Mutating an antibody Fv against a Pseudomonas aeruginosa gp53-like protein

The binder covers a surface of β-strands and adjoining loops on a gp53-like domain-containing protein from Pseudomonas aeruginosa. Small and hydroxyl-bearing side chains make up much of this patch, with tyrosines and a few charges among them. All structures here are computed, as is every verdict on whether a mutation helps, harms or leaves binding alone; nothing is measured.

Target sequence: CQSGVWQQLGAGDLAVFGDDGYTKLPSGLIIQWGSKAVSGAAVTTVPLPMCFPIRLFSATASLEIAGYAGNASERYISGSSNCSITFTTYNNIGRVAYMAIGY

Starting design: VH: DVQLVESGGGLVQPGGSRKLSCSASGFTLSKDIMHWVRQAPEKGLEWVAYILPVRGIAYYADTVKGRFTISRDDPKNTLFLQMTSLRSEDTAMYYCVRQAPEDEGPGGYFWGQGTTLTVSS VL: DIVMTQATSSVPVTPGESVSISCRSSKSLDFEDEPPPLYWFLQRPGQSPQLLIYRASNRASGVPDRFSGSGSGTAFTLTISRLEAEDVGVYYCMQNFYAPVTFGAGTKLELK

Predicted complex (target, then binder):
């Protein structure tokens, strides 16, 4: 369906495509993604690839890679700002992936 | 400045109950992992419990599970340890411990000065 | 449960010397390239414990650079170079990799 042509259109400061990155849509909506390895019980604040200029609408986190088969492990977003998201994890856990949407 | 001040210890008979408090200042207690850790006289450190930020999920050492409850009062920025069915082996100095978020500079564990619980007939 | 073992319970020391304290875990504390959740605390006589080293090798704020930590997997070391008299006390290692959180039994440094 889509070629890399759309990526080249406005590819300057409008997108960074990598393991952590973002893209700005013509509407002004910004989608950001990334991941962080987490072990142990911890509160971890991860900077977003860029700050949302106005507002973070929503973010989600999920387990990208299971570390151990702990039966009482948890992960959840416990805070956010326009420039960061904060995870809380419990017991050893693998790599946590996130996606954030805002403008 | 981070400060943690424990209170509520003292002498209690076996089978009794006691609620320890920890007043916190310099940070928002409900945004961090908070622990209770104890140290019996002339002994090492033993982890008792922690409570996770926001959702308040708690986890306990097996030695206290079912008898102790960790909780917090967020408006008062205060952590609690409700203890019941106390035993002589619960005699210890009880410390309130803040586990700061991992990416805030030094990644600290901050300890209060402790409050002593003595369980004796 | 992860058992933390500090094999040496007491070490007589002299100011100015270098000393190392060992800590072993019953299970590897490694995960990917994450610094191991292994912590070192000092409890001076009559005081609360204080954090010296976090995540195996990082000095906590205000801790002198004569304290250093190293290790990975199941073996960890705290090293004190040019030891000062105020460094006496009990040193504990702790893991927060997997609940329950557990401590070593402690290694006491005391003046000869």
């Amino acid at each position: 369906c889509q070629s890399g042509v759309w990526q080249q259109l406005g590819a300057g400061d409008l997108a960074v495509f990598g393991d952590d990155g973002y893209t700005k849509l013509p509407s002004g909506l910004i989608i950001q993604w990334g991941s962080k390895a987490v072990s142990g019980a911890a509160v971890t604040t991860v900077p977003l690839p860029m700050c949302f200029p106005i507002r973070l609408f929503s973010a989600t986190a999920s387990l990208e890679i299971a570390g151990y088969a702990g039966n009482a492990s948890e992960r959840y977003i416990s805070g956010s700002s326009n420039c960061s998201i904060t995870f809380t994890t419990y017991n050893n856990i693998g790599r946590v992936a996130y996606m954030a949407i805002g403008y | 400045d981070v400060q943690l001040v424990e209170s509520g210890g003292g002498l209690v008979q076996p089978g009794g109950s006691r609620k320890l408090s920890c007043s916190a200042s310099g940070f928002t207690l409900s945004k961090d992992i908070m622990h209770w850790v104890r140290q019996a006289p002339e002994k090492g450190l033993e982890w008792v419990a922690y409570i996770l930020p926001v959702r308040g999920i708690a986890y306990y050492a097996d030695t206290v599970k079912g008898r102790f409850t960790i909780s917090r009062d967020d408006p008062k920025n205060t952590l609690f340890l409700q203890m019941t069915s106390l035993r002589s082996e619960d005699t210890a100095m009880y410390y309130c411990v803040r586990q700061a978020p991992e990416d805030e500079g030094p990644g600290g564990y901050f300890w209060g000065q402790g409050t002593t619980l003595t369980v004796s007939s | 449960d992860i058992v933390m073992t500090q094999a040496t319970s007491s070490v007589p020391v002299t100011p100015g010397e270098s000393v190392s304290i060992s800590c072993r875990s019953s299970k590897s504390l490694d995960f990917e390239d994450e610094p191991p959740p292994l912590y070192w605390f000092l409890q001076r006589p009559g005081q609360s414990p204080q954090l010296l080293i976090y995540r195996a090798s990082n000095r906590a704020s205000g801790v002198p650079d004569r304290f250093s930590g190293s290790g990975s997997g199941t073996a960890f070391t705290l090293t004190i170079s040019r030891l000062e008299a105020e460094d006496v006390g009990v040193y504990y290692c702790m893991q927060n990799f997997y609940a329950p959180v557990t401590f070593g039994a402690g290694t006491k440094l005391e003046l000869k």

Binder residues are marked HC (heavy chain) or LC (light chain), and unmarked residues belong to the target. Numbering runs sequentially along each chain, not by an antibody scheme. Each trial is made on, and compared with, the working design, the best so far.

Trial 1. HC p.Leu52Ile in CDR-H2 and LC p.Phe31Val in CDR-L1 come out behind in the prediction. HC Leu52 rests on Thr88, and LC Phe31 spans Ser39, Gly67, Ile93 and Gly94. The mutant cannot be placed reliably on the target, so its contacts are unknown. Both replacements branch close to the backbone and may fit less well, but their effects cannot be separated. Neither is kept.

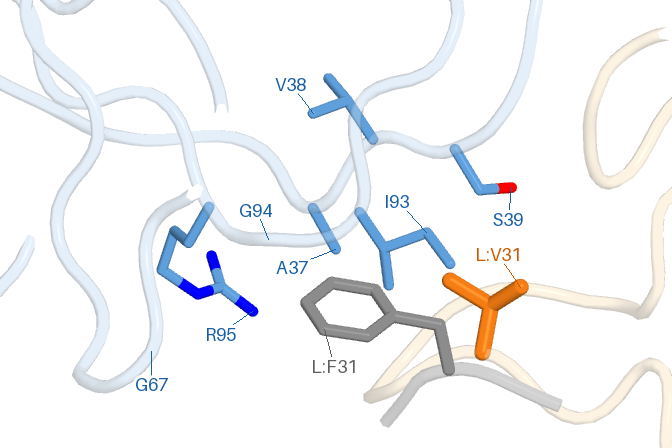
LC p.Phe31Val near Ser39, Gly67, Ile93 and Gly94, with the old side chain gray, the new one orange and target residues blue. Throughout, dashed lines are the polar contacts of just the one model drawn; some don't hold up in repeat predictions, and the text doesn't count them.

Trial 2. HC p.Asp103Ser in CDR-H3 leaves the modelled interface about level. The aspartate only grazes Thr44 and Thr45, whereas serine sits against Thr45 and hydrogen-bonds to its backbone. The closer contact brings no clear benefit, and the working design stands.

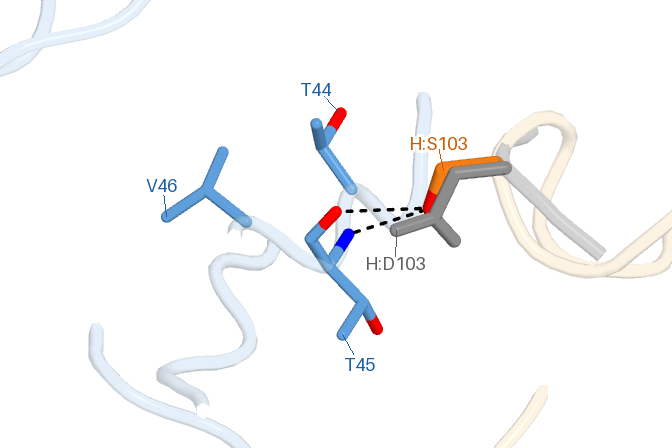
HC p.Asp103Ser beside Thr44, Thr45 and Val46.

Trial 3. HC p.Pro101Trp, also in CDR-H3, is predicted to weaken binding greatly. Proline lies against Val43; with tryptophan, no dependable binding arrangement emerges. The large indole may not fit against this strand, and the mutation is dropped.

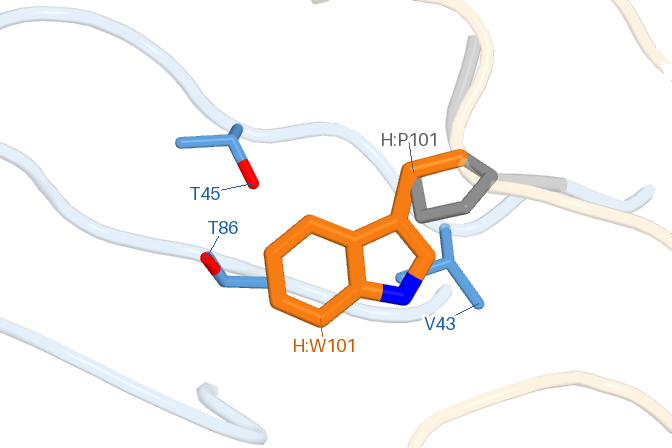
HC p.Pro101Trp with Val43, Thr45 and Thr86.

Trial 4. With HC p.Tyr50Phe in CDR-H2 and LC p.Phe97Gln in CDR-L3, the modelled interface improves. HC Phe50 touches Ala41 and Tyr90 just as tyrosine does, so the hydroxyl looks dispensable. LC Phe97 contacts Ser39 and pairs its backbone with Asn92. Glutamine instead hydrogen-bonds to Ser39, pairs its backbone with Gly40 and touches Ile93, and HC Tyr59 gains a hydrogen bond to Glu74. An amide plausibly suits the polar loop, though neither mutation is tested alone. Both enter the working design.

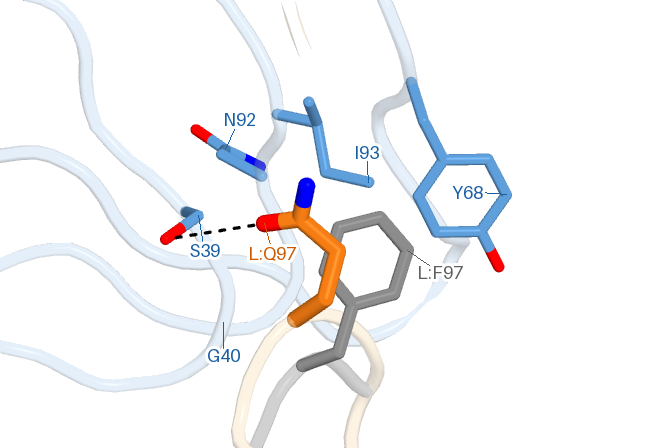
LC p.Phe97Gln among Ser39, Gly40, Asn92 and Ile93.

Trial 5. HC p.Leu52Tyr with LC p.Tyr98Phe in CDR-L3 comes out far behind in the prediction. In the working design, HC Leu52 meets Glu74 and Thr88, while LC Tyr98 meets Tyr68 and Ile93. The mutant's position is too uncertain to read contacts from. Adding a ring is a larger change than removing a hydroxyl, but this trial alone cannot assign blame. The pair is discarded.

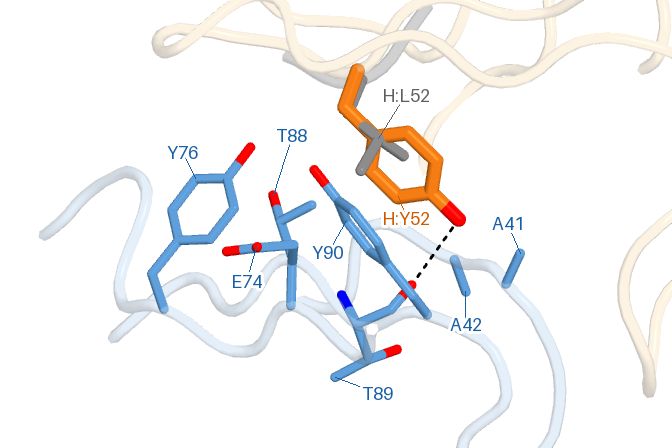
HC p.Leu52Tyr near Glu74, Tyr76, Thr88 and Tyr90.

Trial 6. LC p.Tyr98Phe alone is predicted to leave binding essentially unchanged. The ring stays on Ile93 and gives up Tyr68, so the hydroxyl appears to matter little. By inference, HC p.Leu52Tyr is the main cause of the loss in trial 5. The working design stays as it is.

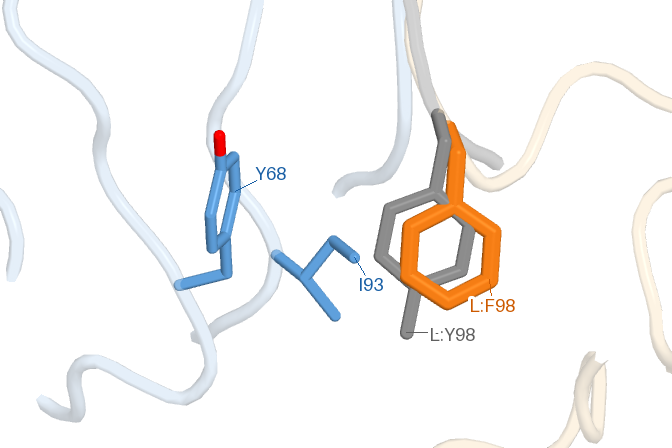
LC p.Tyr98Phe beside Tyr68 and Ile93.

Trial 7. HC p.Pro101Asn with LC p.Tyr98Phe is predicted to strengthen binding. Asparagine keeps the proline's contact with Val43 and adds a hydrogen bond to Thr45. HC Glu104 also bonds to Thr45, although HC Glu102 loses its backbone pairing with Val43. LC Phe98 again touches only Ile93. Since that mutation is neutral alone, the gain probably comes from the compact amide meeting a threonine on the strand. Both are carried forward.

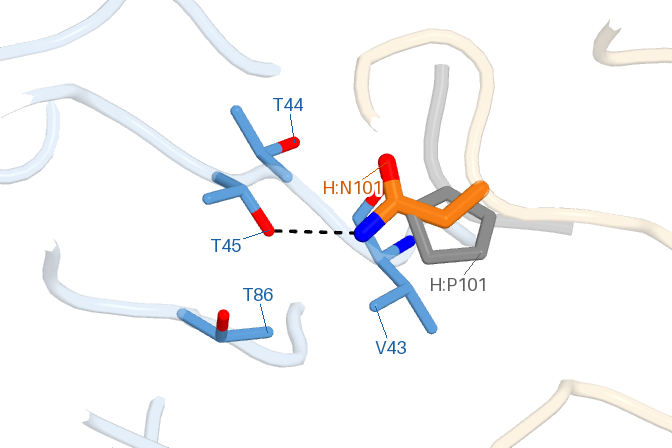
HC p.Pro101Asn with Val43, Thr44 and Thr45.

Trial 8. HC p.Phe50Pro comes out ahead in the prediction. Proline keeps the ring's contact with Tyr90 but no longer reaches Ala41. HC Leu52 shifts from Thr88 to Tyr90, HC Tyr59 reaches Ala72, and LC Phe31 gains Ser39 while losing Arg95. The smaller residue may let its neighbours settle around Tyr90, though its own contacts do not explain the gain. It joins the working design.

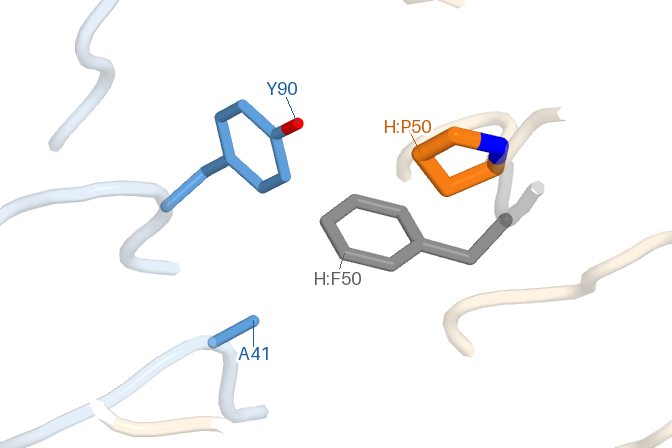
HC p.Phe50Pro facing Ala41 and Tyr90.

Trial 9. HC p.Asp103Ser, on this newer background, comes out level in the prediction. Aspartate now touches Thr45 and hydrogen-bonds to its backbone, and serine does the same. HC Glu102 regains its pairing with Val43, while HC Glu104 loses its bond to Thr45. Either small polar side chain seems adequate, and aspartate stays.

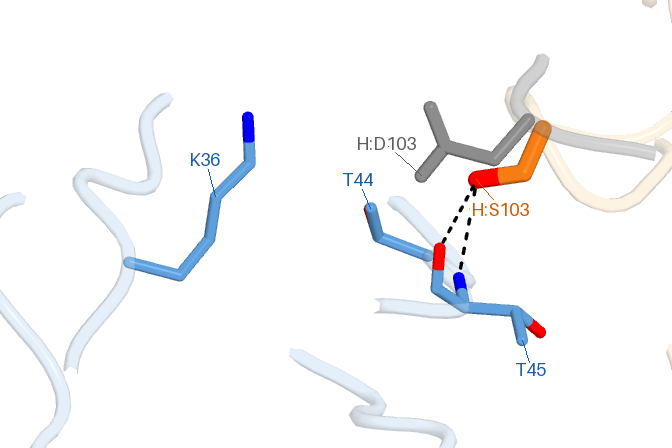
HC p.Asp103Ser near Lys36, Thr44 and Thr45.

Trial 10. With HC p.Asn101Tyr and LC p.Arg55Tyr in CDR-L2, the modelled interface deteriorates sharply. HC Tyr101 still touches Val43, but hydrogen bonding to Thr45 disappears here and at HC Asp103 and HC Glu104. LC Arg55 bonds to the side chain and backbone of Ser39, whereas its replacement has no lasting contact. Either loss could matter, and the first echoes the trouble with a large ring in trial 3. Neither mutation is retained.

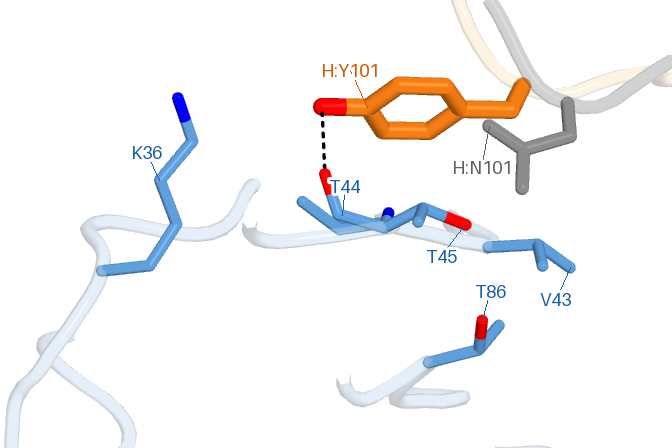
HC p.Asn101Tyr with Val43, Thr44, Thr45 and Thr86.

Trial 11. HC p.Lys31Phe in CDR-H1 together with LC p.Arg55Phe is predicted to weaken binding. HC residue 31 only brushes Val43, whichever side chain it carries. LC Phe55 cannot donate the arginine's hydrogen bonds to Ser39 and finds no stable contact, and LC Asn96 loses its backbone pairing with Ala41. The light-chain mutation is the likelier cause, although it is not isolated. Both are set aside.

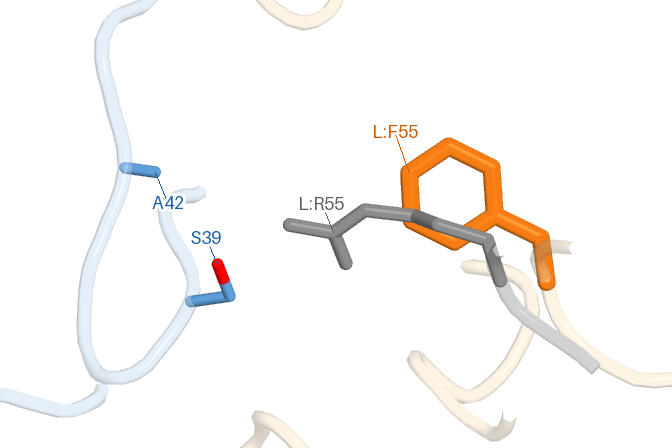
LC p.Arg55Phe near Ser39 and Ala42.

Trial 12. LC p.Asn96Ile and LC p.Phe98Leu, both in CDR-L3, come out behind in the prediction. Isoleucine preserves backbone pairing with Ala41 but replaces the asparagine's side-chain hydrogen bond to that backbone with nonpolar contact. LC Leu98 touches Tyr68 and Ile93, as phenylalanine does in this working design. LC Gln97 also loses a bond to the Gly40 backbone. This stretch of exposed backbone may prefer polar partners, and the working design is unchanged.

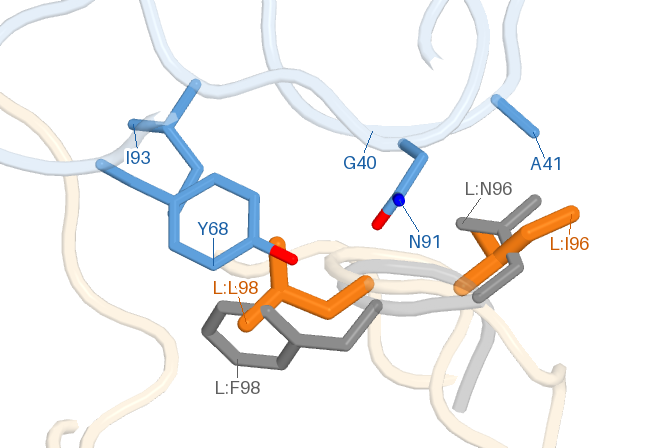
LC p.Asn96Ile and LC p.Phe98Leu with Gly40, Ala41, Tyr68 and Ile93.

Trial 13. HC p.Leu52Val with LC p.Phe31Asn is predicted to weaken binding substantially. HC Leu52 reaches Glu74, Tyr76 and Tyr90, but valine reaches only Thr88. LC Asn31 hydrogen-bonds to Ser39 while giving up the ring's contacts with Ala37, Gly67, Ile93 and Gly94. LC Asp33 gains a salt bridge to Arg95, which apparently cannot offset the lost nonpolar coverage at the mutated sites. The pair goes no further.

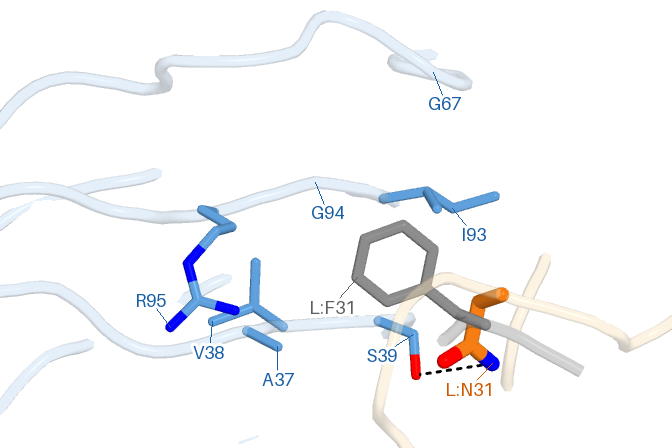
LC p.Phe31Asn among Ala37, Ser39, Gly67, Ile93 and Gly94.

Trial 14. Under HC p.Val54Ala and HC p.Tyr59Arg, both in CDR-H2, the modelled interface holds about steady. Alanine touches Ser78 as valine does. Arginine keeps the tyrosine's contacts with Ala72 and Tyr90, adds a hydrogen bond to the Ala72 backbone, and meets Glu74 through a salt bridge instead of a hydrogen bond. Both substitutions look tolerable, though opposing effects could cancel. Neither is adopted.

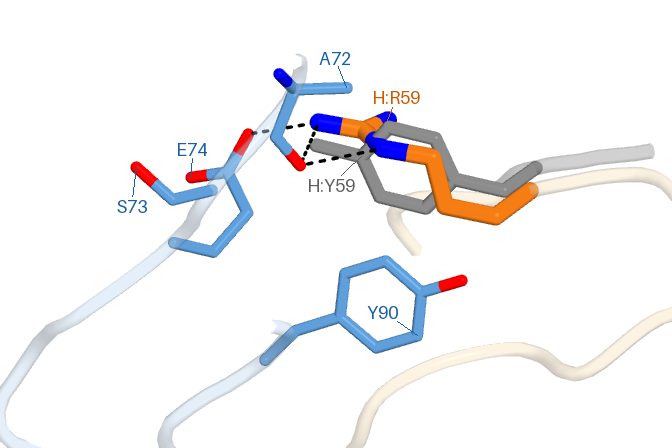
HC p.Tyr59Arg with Ala72, Glu74 and Tyr90.

Trial 15. HC p.Pro53Thr in CDR-H2 and HC p.Asp103His come out well behind in the prediction, a large loss. Threonine keeps the backbone bond to Tyr76 and adds hydrogen bonds to Tyr76 and Thr88, but loses the proline's close fit against Val43 and Thr88. Histidine scarcely reaches Thr45 and lacks the aspartate's bond to its backbone. The new bonds may be poor compensation for that fit and for proline's rigidity, though histidine could share the blame. Both are dropped.

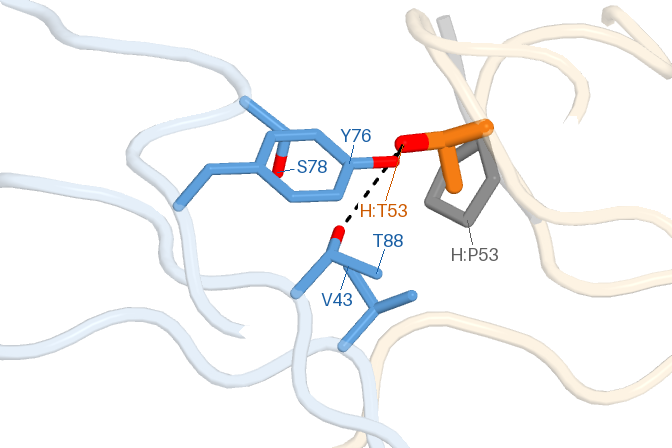
HC p.Pro53Thr among Val43, Tyr76, Ser78 and Thr88.

Trial 16. The modelled interface deteriorates with HC p.Ile33Phe in CDR-H1 and HC p.Leu52Asp. Phenylalanine keeps the isoleucine's contacts with Ala41 and Ala42 but trades Val43 for Thr88 and Tyr90. Aspartate touches only Thr88, abandoning Glu74, Tyr76 and Tyr90. A short carboxylate near Glu74 is plausibly a poor substitute for leucine, although the ring may contribute to the loss. The working design stands.

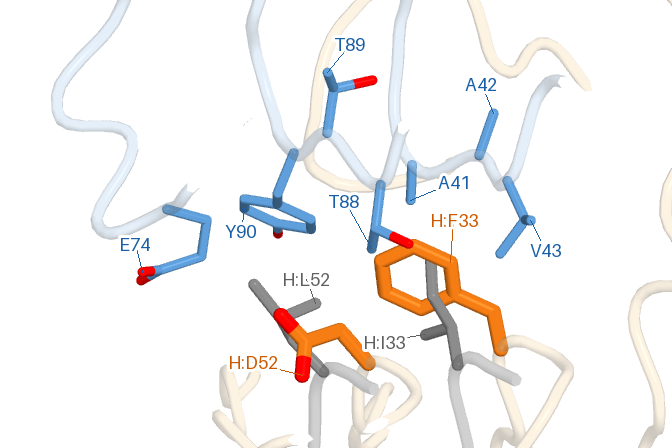
HC p.Ile33Phe and HC p.Leu52Asp with Ala41, Val43, Glu74, Thr88 and Tyr90.

Trial 17. HC p.Val54Ile plus HC p.Asn101Arg is predicted to weaken binding. Isoleucine simply maintains contact with Ser78. Arginine stays on Val43 but lacks the asparagine's hydrogen bond to Thr45, and HC Glu104 loses its own, although HC Asp103 gains one. Together with the tryptophan and tyrosine results, this suggests that HC position 101 suits a compact residue. Neither mutation is kept.

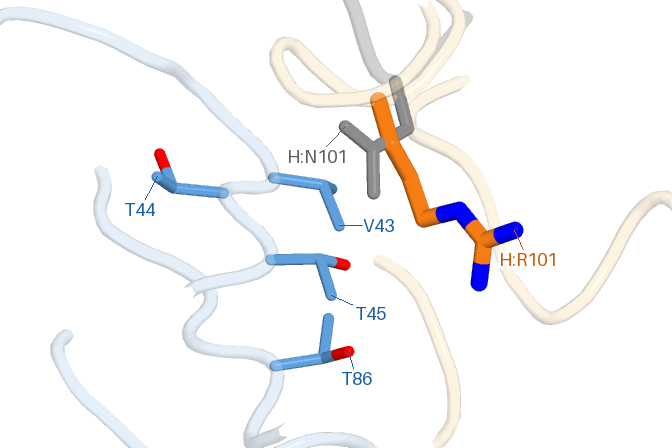
HC p.Asn101Arg beside Val43, Thr45 and Thr86.

Trial 18. LC p.Phe31Leu with LC p.Ala99Ile in CDR-L3 comes out ahead in the prediction. Leucine keeps Ala37 and Ser39 and adds Val38, leaving Gly67, Ile93 and Gly94. Isoleucine retains the alanine's contacts with Tyr90 and Asn91 and reaches Gly40, though the backbone bond to Asn91 goes. Framework HC Trp47 now meets Tyr90, and HC Asp103 forms a salt bridge with Lys36. LC Arg55 loses its bonds to Ser39 and LC Asn96 its backbone pairing with Ala41, so neither interaction appears essential. Better nonpolar fit may explain the gain, which cannot be assigned to either mutation. Both are carried forward.

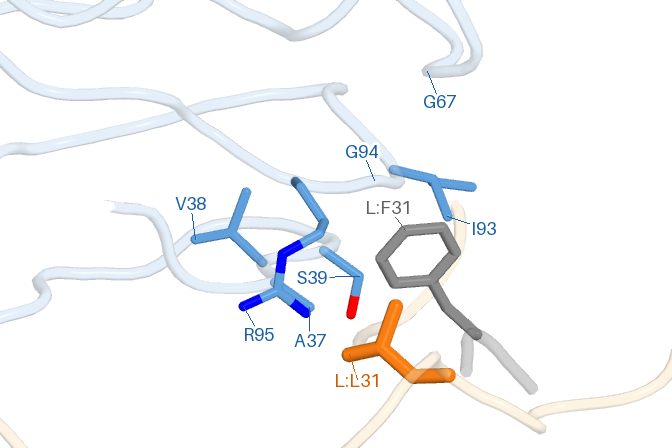
LC p.Phe31Leu near Ala37, Val38, Ser39 and Ile93.

The design from trial 18 is the best overall. Its interface is modelled with confidence, and it is predicted to bind far more strongly than the start. It carries HC p.Tyr50Pro and p.Pro101Asn, and LC p.Phe31Leu, p.Phe97Gln, p.Tyr98Phe and p.Ala99Ile.

Final design: VH: DVQLVESGGGLVQPGGSRKLSCSASGFTLSKDIMHWVRQAPEKGLEWVAPILPVRGIAYYADTVKGRFTISRDDPKNTLFLQMTSLRSEDTAMYYCVRQANEDEGPGGYFWGQGTTLTVSS VL: DIVMTQATSSVPVTPGESVSISCRSSKSLDLEDEPPPLYWFLQRPGQSPQLLIYRASNRASGVPDRFSGSGSGTAFTLTISRLEAEDVGVYYCMQNQFIPVTFGAGTKLELK

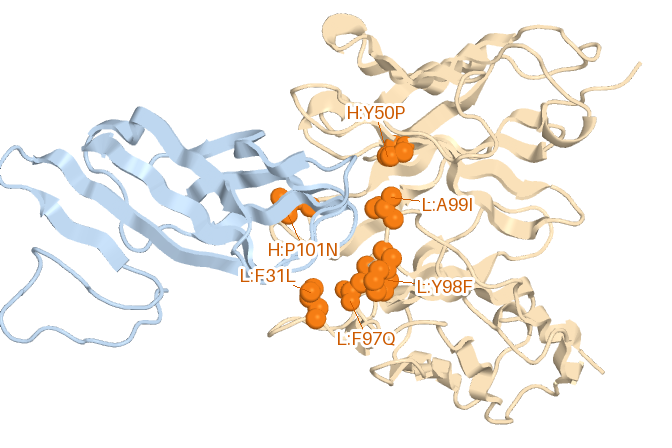
The final complex, with the target pale blue, the binder pale orange and side chains that differ from the start shown as orange spheres.

Across the strands bearing Tyr76, Thr88 and Tyr90, the predictions favor moderately sized nonpolar side chains: HC Leu52 and HC Pro53, with HC Pro50 in preference to phenylalanine, and HC Ile33 over Ala41 to Val43. LC Ile99 fits beside Tyr90 and LC Leu31 along Ala37 to Ser39, though these two are supported only as a pair.

Along Ser39 to Thr45, the predictions favor amides that can hydrogen-bond: LC Gln97 to Ser39, LC Asn96 and HC Gln99 to the Ala41 backbone, and HC Asn101 to Thr45. There is latitude at HC 103 (aspartate or serine), LC 98 (tyrosine or phenylalanine) and perhaps HC 59 (tyrosine or arginine facing Glu74). Acidic binder residues meet Lys36 and Arg95, but these salt bridges also appear in designs that come out behind.

The predictions disfavor bulky residues at HC 101, every tested replacement of HC Leu52, valine or asparagine at LC 31, aromatic rings at LC 55, threonine at HC 53 and isoleucine at LC 96. Most of these warnings rest on paired mutations, so they remain inferences. Overall, the modelled surface rewards hydrogen bonds that are added while close nonpolar contact is preserved.